Interviewer: The target is an MntA family adenylyltransferase antitoxin, from a type VII toxin-antitoxin system of Gammaproteobacteria.

Target sequence: MTSKQNDIIKQLKELAENNADIAVLWLYGSRAKGTEHENSDYDLAIAFKDFSLSNEDAYLRPNLLKLDIATALQYPEDKISVVDVNRAPVYLAFNIIETGVVLYTDGSNRFYTECNRVWSQLNYLQKENRLE

Starting minibinder sequence: MISKRRFIRAFKSLQKDADKAKKNGDKDELYLFLPGVEVIEALVKKNKSLGDLYDELKKEENQ

The predicted pose of the binder on its target:
């Protein structure tokens, strides 16, 4: 991990710690797997706390956060990706929980409940596809 | 609670994500981004205040 990447990760942890709507922050993708190159995206996934948002606001919340991260880190927004783990397709969510690195948790059990949810959904889909 | 201006900026960011997903043929990203673009685009087209602000922020982006 480069000095610049370590610094960005530290800032991401601090940003998550100061955002009351974040229960869990993952880094996933190439940077979590160690297969990144210098221009690889920062792929971030969030378990958000507030489930009362309108559909439109919930669709936009990850991109609002991406813009705030880009500003705070002085980093290009087109090199940052933010995904709501609860709105992701099941195979993407599975990739996040299985290969991602947890950068932050708020101390609740939300990390474990998200993992359990995703495993349950994946198991259900795989059984459905195999049980003809 | 977000302002209308931040709402539109986030929408434009989401449009860019969806466009990139289409270009790359990434089905998971299209599933993630495209429904939101469609829902919000319809809202912006129906709401004069949001539509005007969308046009304004598009001009700012070009500057």
């Amino acid at each position: 991990m480069t000095s610049k990447q370590n610094d960005i990760i530290k800032q991401l942890k601090e940003l998550a710690e100061n955002n009351a709507d974040i229960a869990v922050l993952w880094l996933y993708g190439s940077r979590a797997k160690g297969t990144e190159h210098e221009n690889s995206d920062y792929d971030l996934a969030i378990a958000f706390k507030d489930f009362s948002l309108s559909n439109e606001d919930a669709y936009l919340r990850p991109n609002l956060l991406k813009l705030d991260i880009a500003t705070a880190l002085q980093y290009p927004e087109d090199k940052i990706s933010v995904v709501d783990v609860n709105r992701a397709p099941v195979y993407l969510a599975f990739n996040i929980i299985e290969t991602g690195v947890v950068l932050y948790t708020d101390g609740s059990n939300r990390f474990y409940t998200e993992c359990n949810r995703v495993w349950s959904q994946l198991n259900y889909l795989q059984k459905e596809n195999r049980l003809e | 609670m977000i302002s209308k201006r931040r709402f539109i900026r986030a929408f434009k960011s989401l449009q860019k994500d969806a466009d990139k997903a289409k270009k790359n043929g990434d089905k998971d990203e299209l599933y993630l981004f495209l429904p939101g673009v469609e829902v919000i685009e319809a809202l912006v087209k129906k709401n004069k205040s949001l539509g005007d602000l969308y046009d304004e922020l598009k001009k700012e982006e070009n500057q």

Designer: Every structure and binding effect here is a computed prediction, not a measurement.

Interviewer: The first candidate makes four replacements in the binder: R6K, A10M, F11Y and V39A. What do the original residues touch?

Designer: On the target, R6 meets L64 and forms a salt bridge with D68, A10 nestles against L60, N63 and L64, F11 grazes L60, and V39 touches E56. Computed binding goes down sharply. K6 keeps its partners and A39 adds target L60, but M10 loses N63, Y11 has no steady contact, and binder I2 and F7 lose their packing. Methionine may be too large for the alanine's space.

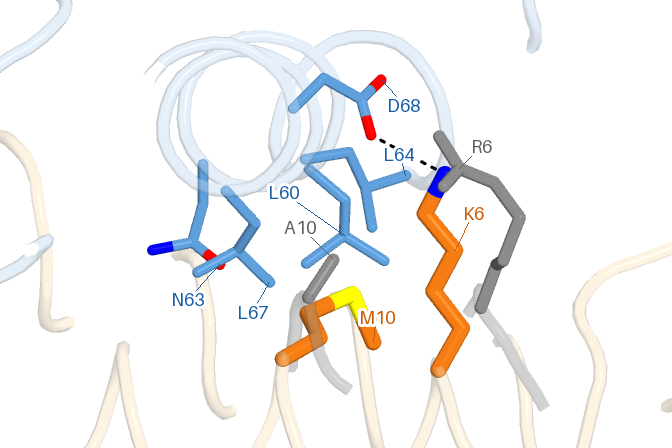
A10M and R6K near target L60, N63, L64 and D68, with old side chains gray, new ones orange and target residues blue. Dashes in these pictures mark polar contacts in a single prediction; some don't hold up in repeat predictions, and the text doesn't count them.

Interviewer: What about D17Q with Y31F?

Designer: Binder D17 hydrogen-bonds to target N63 and pairs with K66, while binder Y31 rests on target P89. The candidate underperforms the reference, our best design so far, by a wide margin in silico. F31 touches target A88 and P89. Q17 keeps the hydrogen bond, but a neutral amide cannot form the salt bridge, which plausibly accounts for the drop.

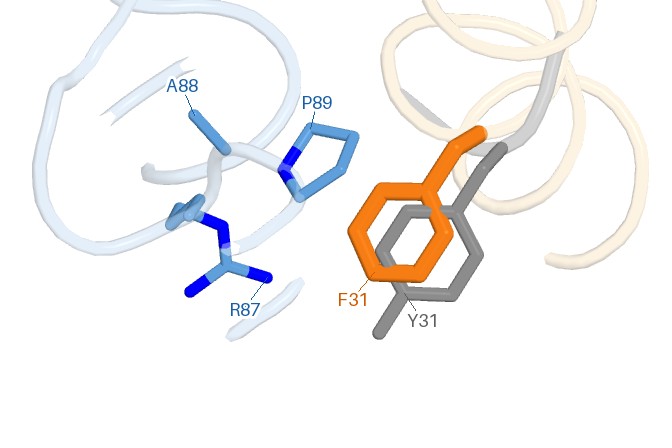
Y31F beside target R87, A88 and P89.

Interviewer: And R6K and F11Y by themselves?

Designer: R6, again, meets target L64 and D68, and F11 skims L60. This pair is predicted to be neutral, and the reference stays. Lysine supplies the same charge and packing, and Y11 remains marginal. That points to A10M, V39A or both for the first candidate's decline.

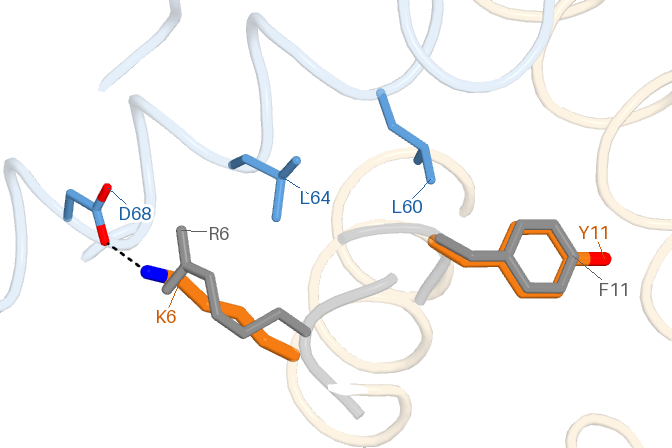
R6K and F11Y with target L60, L64 and D68.

Interviewer: Next come F7V and D17N.

Designer: F7 lies against target L60, and D17 engages N63 and K66. The combination is predicted to be very harmful. No reliable binding arrangement emerges, so new contacts are unknown. Losing both an aromatic surface and a negative charge could explain it.

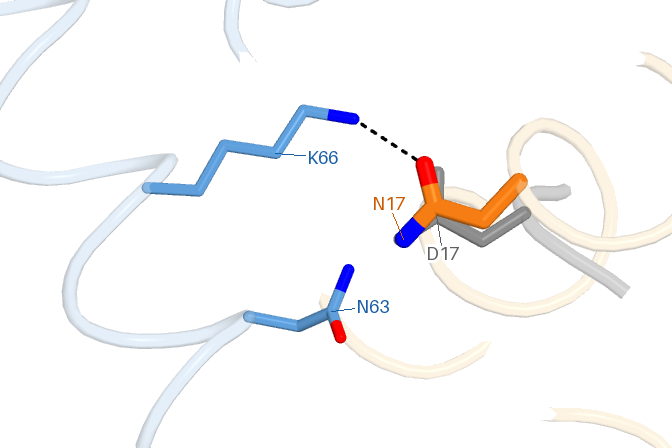
D17N near target N63 and K66.

Interviewer: How do S13N and I40Y fare?

Designer: S13 hydrogen-bonds to target N63 and K66, and I40 sits against E56 and L60. Together, the replacements are predicted to destabilize the complex greatly. N13 keeps both bonds, adds one to target E77 and touches L67, but Y40 has no steady partner, and neighboring V39 loses target E56. The extra polar bond apparently cannot offset the lost packing.

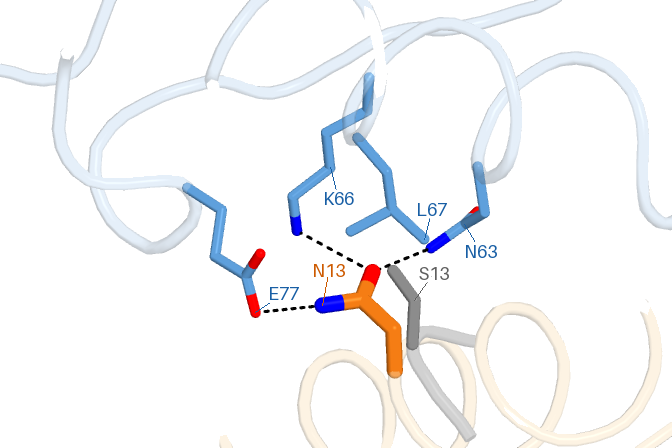
S13N among target N63, K66, L67 and E77.

Interviewer: Take F7W, A10R, K20E and D28N.

Designer: F7 and A10 share target L60, K20 forms a salt bridge with target D41, and binder D28 touches P89. Computed binding falls steeply, and the binder's placement becomes uncertain. Arginine may crowd the alanine's site, and E20 would put a negative charge near another, though neither effect is isolated.

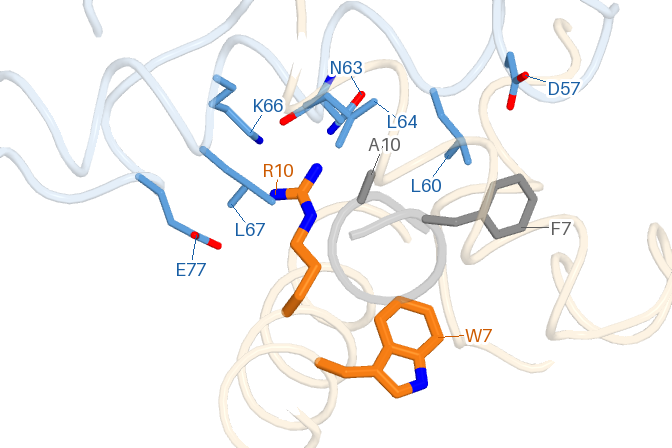
A10R and F7W near target L60, N63 and L64, with the variant laid onto the earlier design's pose.

Interviewer: What happens with L14Q, D17S, K20R and D28I?

Designer: L14 and D17 both contact target N63, with D17 also reaching K66. K20 pairs with target D41, and D28 meets P89. The set is predicted to be strongly deleterious and yields no trustworthy pose. Removing the charge at 17 is again a possible cause among several.

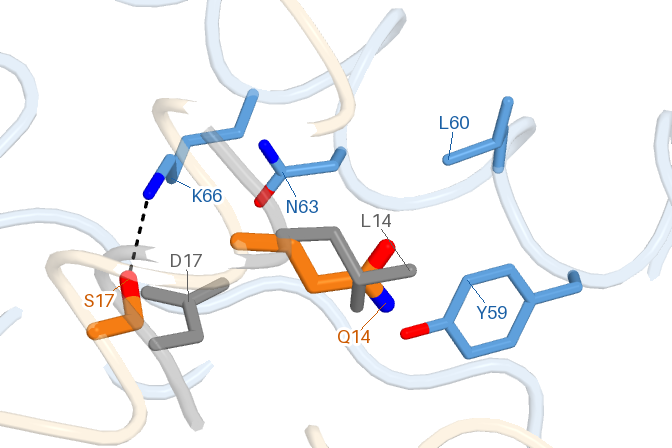
L14Q and D17S near target Y59, L60, N63 and K66.

Interviewer: Now R6N, R9W, I40Y and L43N.

Designer: R6 engages target L64 and D68, and I40 covers E56 and L60. R9 and L43 only brush target L67 and E56, respectively. In silico, this candidate underperforms badly, with no dependable fit. I40Y recurs, suggesting that tyrosine suits the site poorly, but it is never alone.

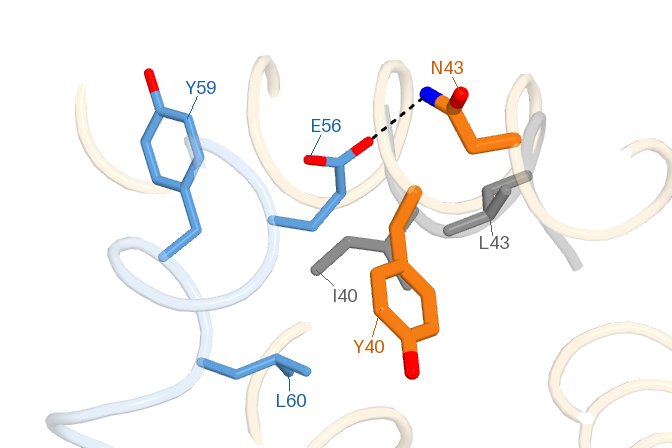
I40Y and L43N beside target E56, Y59 and L60.

Interviewer: What do F7Y and P35K do?

Designer: F7 leans on target L60, and P35 on target Y59. These replacements are predicted to stabilize the complex, and both enter the reference. Y7 and K35 keep those partners. Elsewhere, binder K20 gains a hydrogen bond to the target's D78 backbone, E29 reaches L92 and L32 adds R87, while binder Y31 leaves P89. Removing a proline from the second helix may let it settle better, although the tyrosine could contribute too.

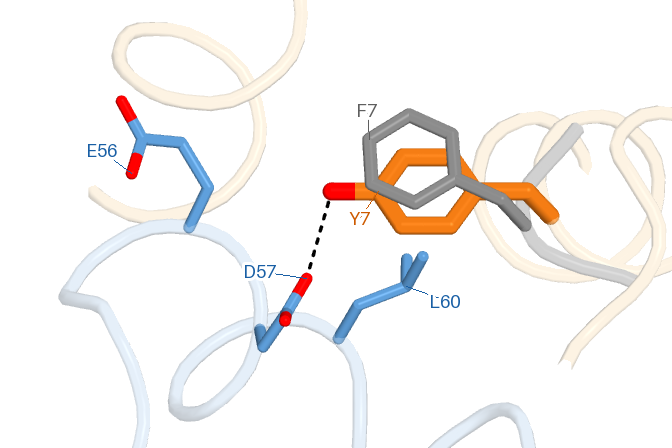
F7Y with target E56, D57 and L60.

Interviewer: From that reference, consider Y7L, K20R, L32I and I40V.

Designer: On the target, Y7 touches L60, K20 holds D41 and the D78 backbone, L32 fits against V83, R87 and A88, and I40 meets E56 and L60. Computed binding goes far down. L7 retains L60, I32 trades R87 for P89, and V40 loses E56. R20 keeps its bonds but comes close to the target's positive K66. Repulsion and altered packing may both matter.

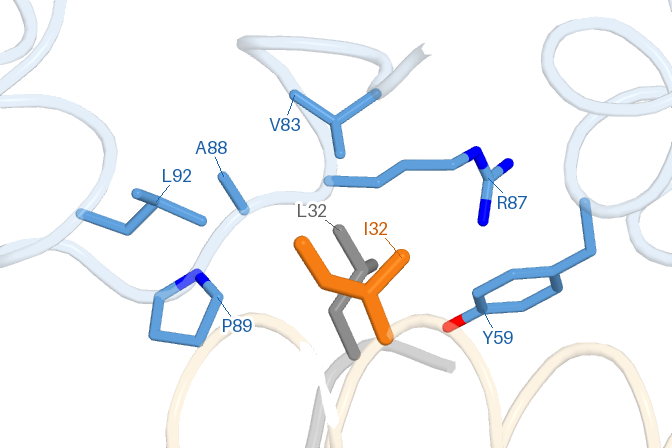
L32I among target V83, R87, A88 and P89.

Interviewer: And Y7V, L14Y, K20N and G36M?

Designer: Y7 contacts target L60, L14 contacts N63, K20 holds D41 and D78, and G36 just skims Y59. The changes are predicted to be highly harmful, leaving the pose unresolved. They remove a ring and a charge while adding bulk at two sites, and any of that might be responsible.

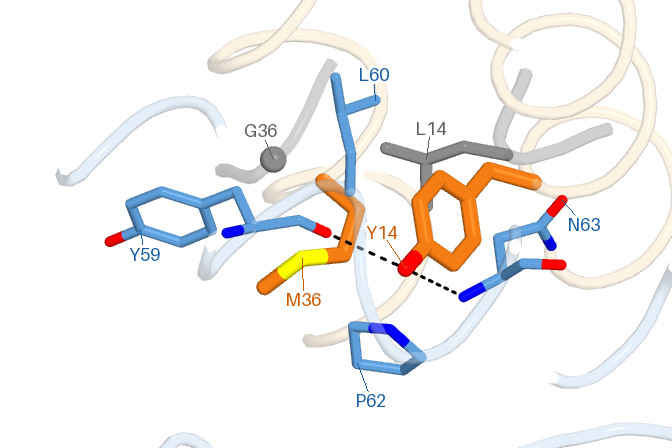
L14Y and G36M near target Y59, L60, P62 and N63.

Interviewer: How about R6T, F11M, L14M and L43F?

Designer: R6 meets target L64 and D68, F11 grazes L60, L14 touches N63, and L43 now rests on E56. They are predicted to be harmless, but are not kept. M11, M14 and F43 preserve their contacts. T6 only brushes target L64 and L67, while binder R9 gains packing with L67. The D68 salt bridge thus seems dispensable in this setting.

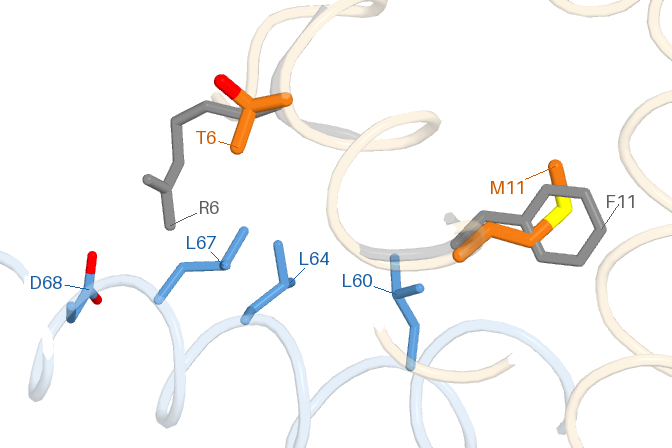
R6T and F11M with target L60, L64, L67 and D68.

Interviewer: Next are I2P, K12I, L43F and K59A.

Designer: I2, in a loop, touches target L64, and L43 touches E56. Binder K12 and K59 have no steady target partners. This candidate outperforms the reference in silico, so all four carry forward. P2 and F43 keep the same partners, and I12 and A59 still have none. The contacts leave the gain unexplained.

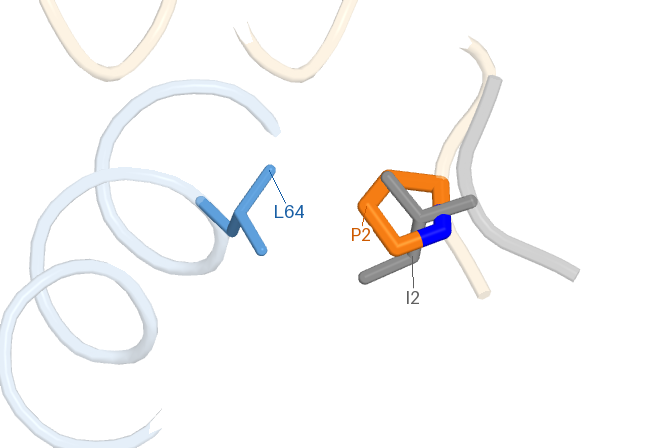
I2P beside target L64.

Interviewer: What follows from P2E, R6L, Y7L and K35R?

Designer: P2 and R6 share target L64, R6 also pairs with D68, Y7 meets L60, and K35 meets Y59. The group is predicted to destabilize the complex severely, and no credible pose remains. Position 6 has already tolerated losing its charge, so the missing ring at 7 is a likelier suspect, alongside the changes at 2 and 35.

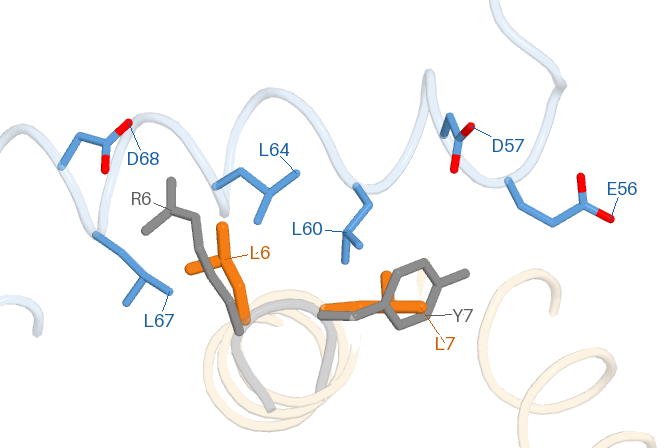
R6L and Y7L near target L60, L64 and D68, with the variant laid onto the earlier design's pose.

Interviewer: Consider L14Y, L32I, V39T and F43Y.

Designer: On the target, L14 touches N63, L32 contacts V83, R87 and A88, V39 spans N55, E56 and Y59, and F43 meets E56. Computed binding drops a long way. Y14 adds target Y59, and T39 and Y43 keep their partners, but I32 merely grazes Y59 and R87. Isoleucine branches nearer the backbone than leucine, which may spoil the fit.

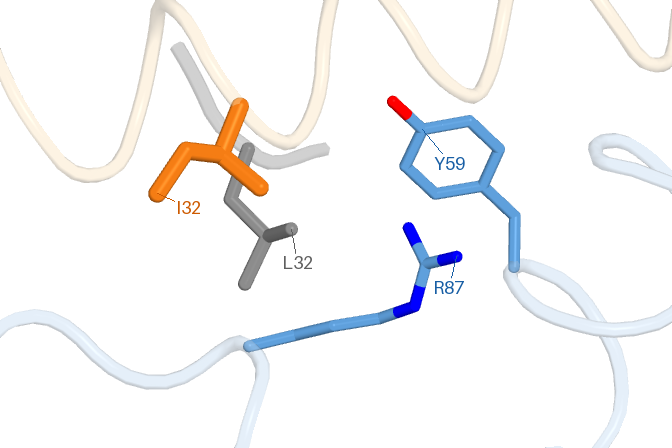
L32I near target Y59 and R87, with the old binder laid onto the new pose.

Interviewer: And A10M with L32N?

Designer: A10 sits against target L60, N63 and L64, and L32 against V83, R87 and A88. The pair is predicted to be markedly deleterious, with no clear docking position. Methionine may overfill one site, while polar asparagine probably suits the other's largely nonpolar surface poorly.

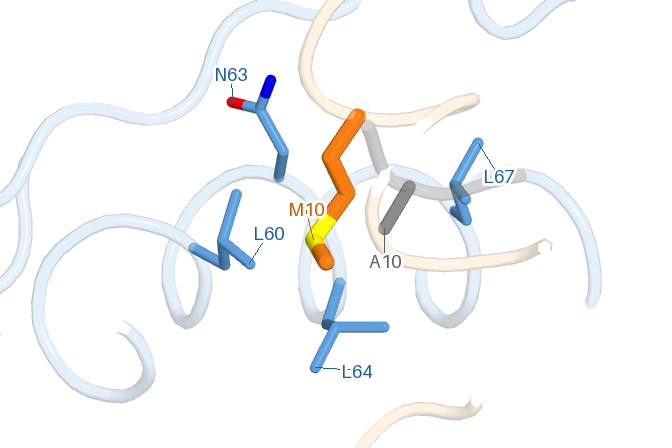
A10M among target L60, N63, L64 and L67.

Interviewer: What about E29H and L34N?

Designer: E29 touches target L92, and L34 has no lasting target contact. Computed binding is about unchanged, so the reference stands. H29 keeps L92 and both touches and hydrogen-bonds to target Y28, N34 stays uninvolved, and binder Y31 regains P89. Added contacts evidently need not improve a prediction.

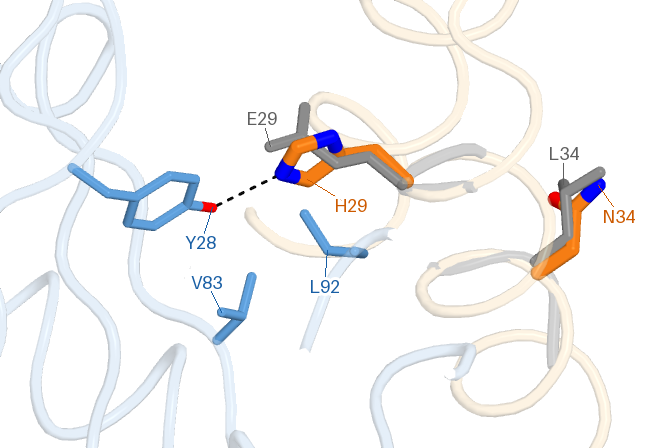
E29H and L34N with target Y28, V83 and L92.

Interviewer: Then A10V, D17W, L32Q and F33E?

Designer: A10 and D17 share target N63, D17 also pairs with K66, and L32 and F33 both lie against V83. The candidate underperforms heavily in silico, and its placement is unreliable. It enlarges the alanine, removes the salt bridge and makes two nonpolar contacts polar, so several causes are plausible.

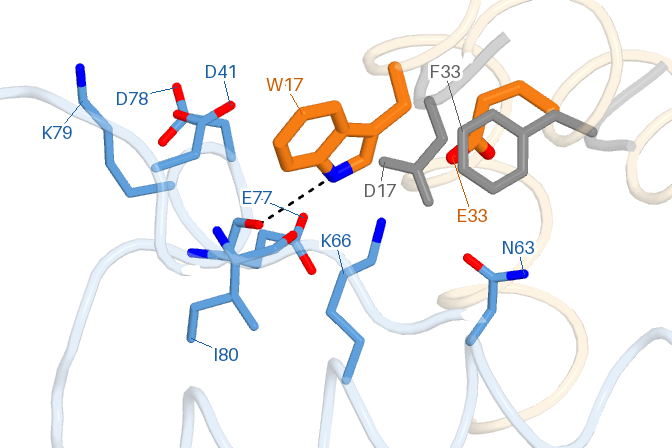
D17W and F33E near target D41, N63, K66 and I80.

Interviewer: How do A10Y and F11L compare?

Designer: A10 tucks against target L60, N63 and L64, while F11 hardly reaches L60. These are predicted to be very harmful, and no convincing pose forms. Position 11 has tolerated tyrosine and methionine, so crowding at 10 is the likelier explanation.

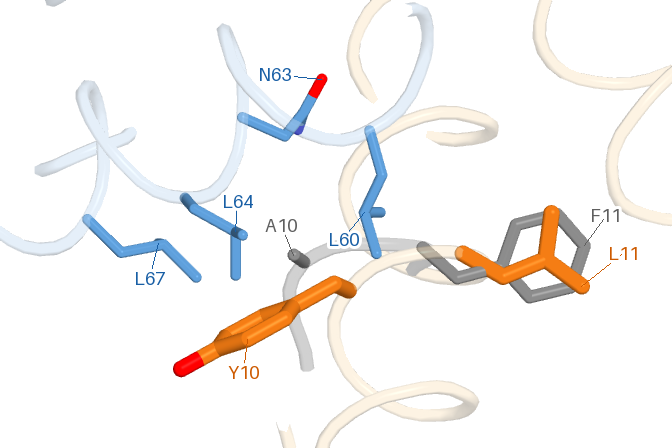
A10Y and F11L near target L60, N63, L64 and L67.

Interviewer: Which design is best overall?

Designer: The one carrying I2P, F7Y, K12I, P35K, L43F and K59A. It outperforms the starting design in silico, and its interface is predicted with confidence.

Final sequence: MPSKRRYIRAFISLQKDADKAKKNGDKDELYLFLKGVEVIEAFVKKNKSLGDLYDELKAEENQ

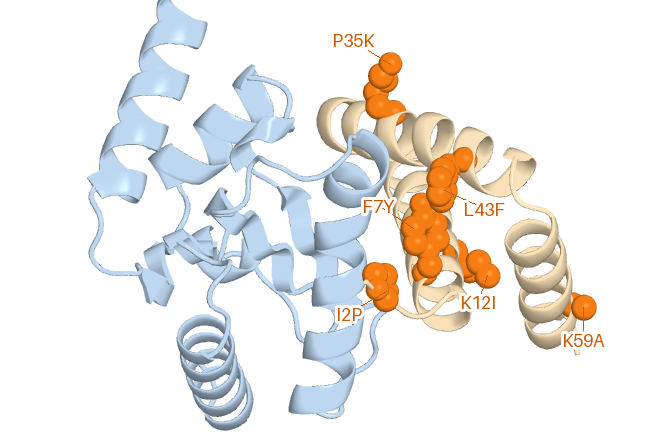
The whole final complex, with the target pale blue, the binder pale orange and side chains that differ from the start as orange spheres.

Interviewer: What does this target want from a binder?

Designer: The predictions favor close packing along the target helix bearing Y59, L60, N63 and L64. On the binder, that means a small alanine at 10, phenylalanine or tyrosine at 7, leucine or methionine at 14, and valine and isoleucine at 39 and 40. Lysine at 35, arriving with Y7, is favored over the original proline.

They also favor D17 facing target K66 and N63, S13 hydrogen-bonding beside it, and K20 facing target D41. Binder L32, supported by F33, covers the patch around target V83. Binder positions 6, 11, 29, 34 and 43 allow some variety.

The changes to avoid are enlarging 10, shrinking 7, neutralizing 17, or replacing K20, L32 or I40, even with close relatives. Each accompanies large predicted losses, though always alongside other replacements, so these individual preferences remain inferences.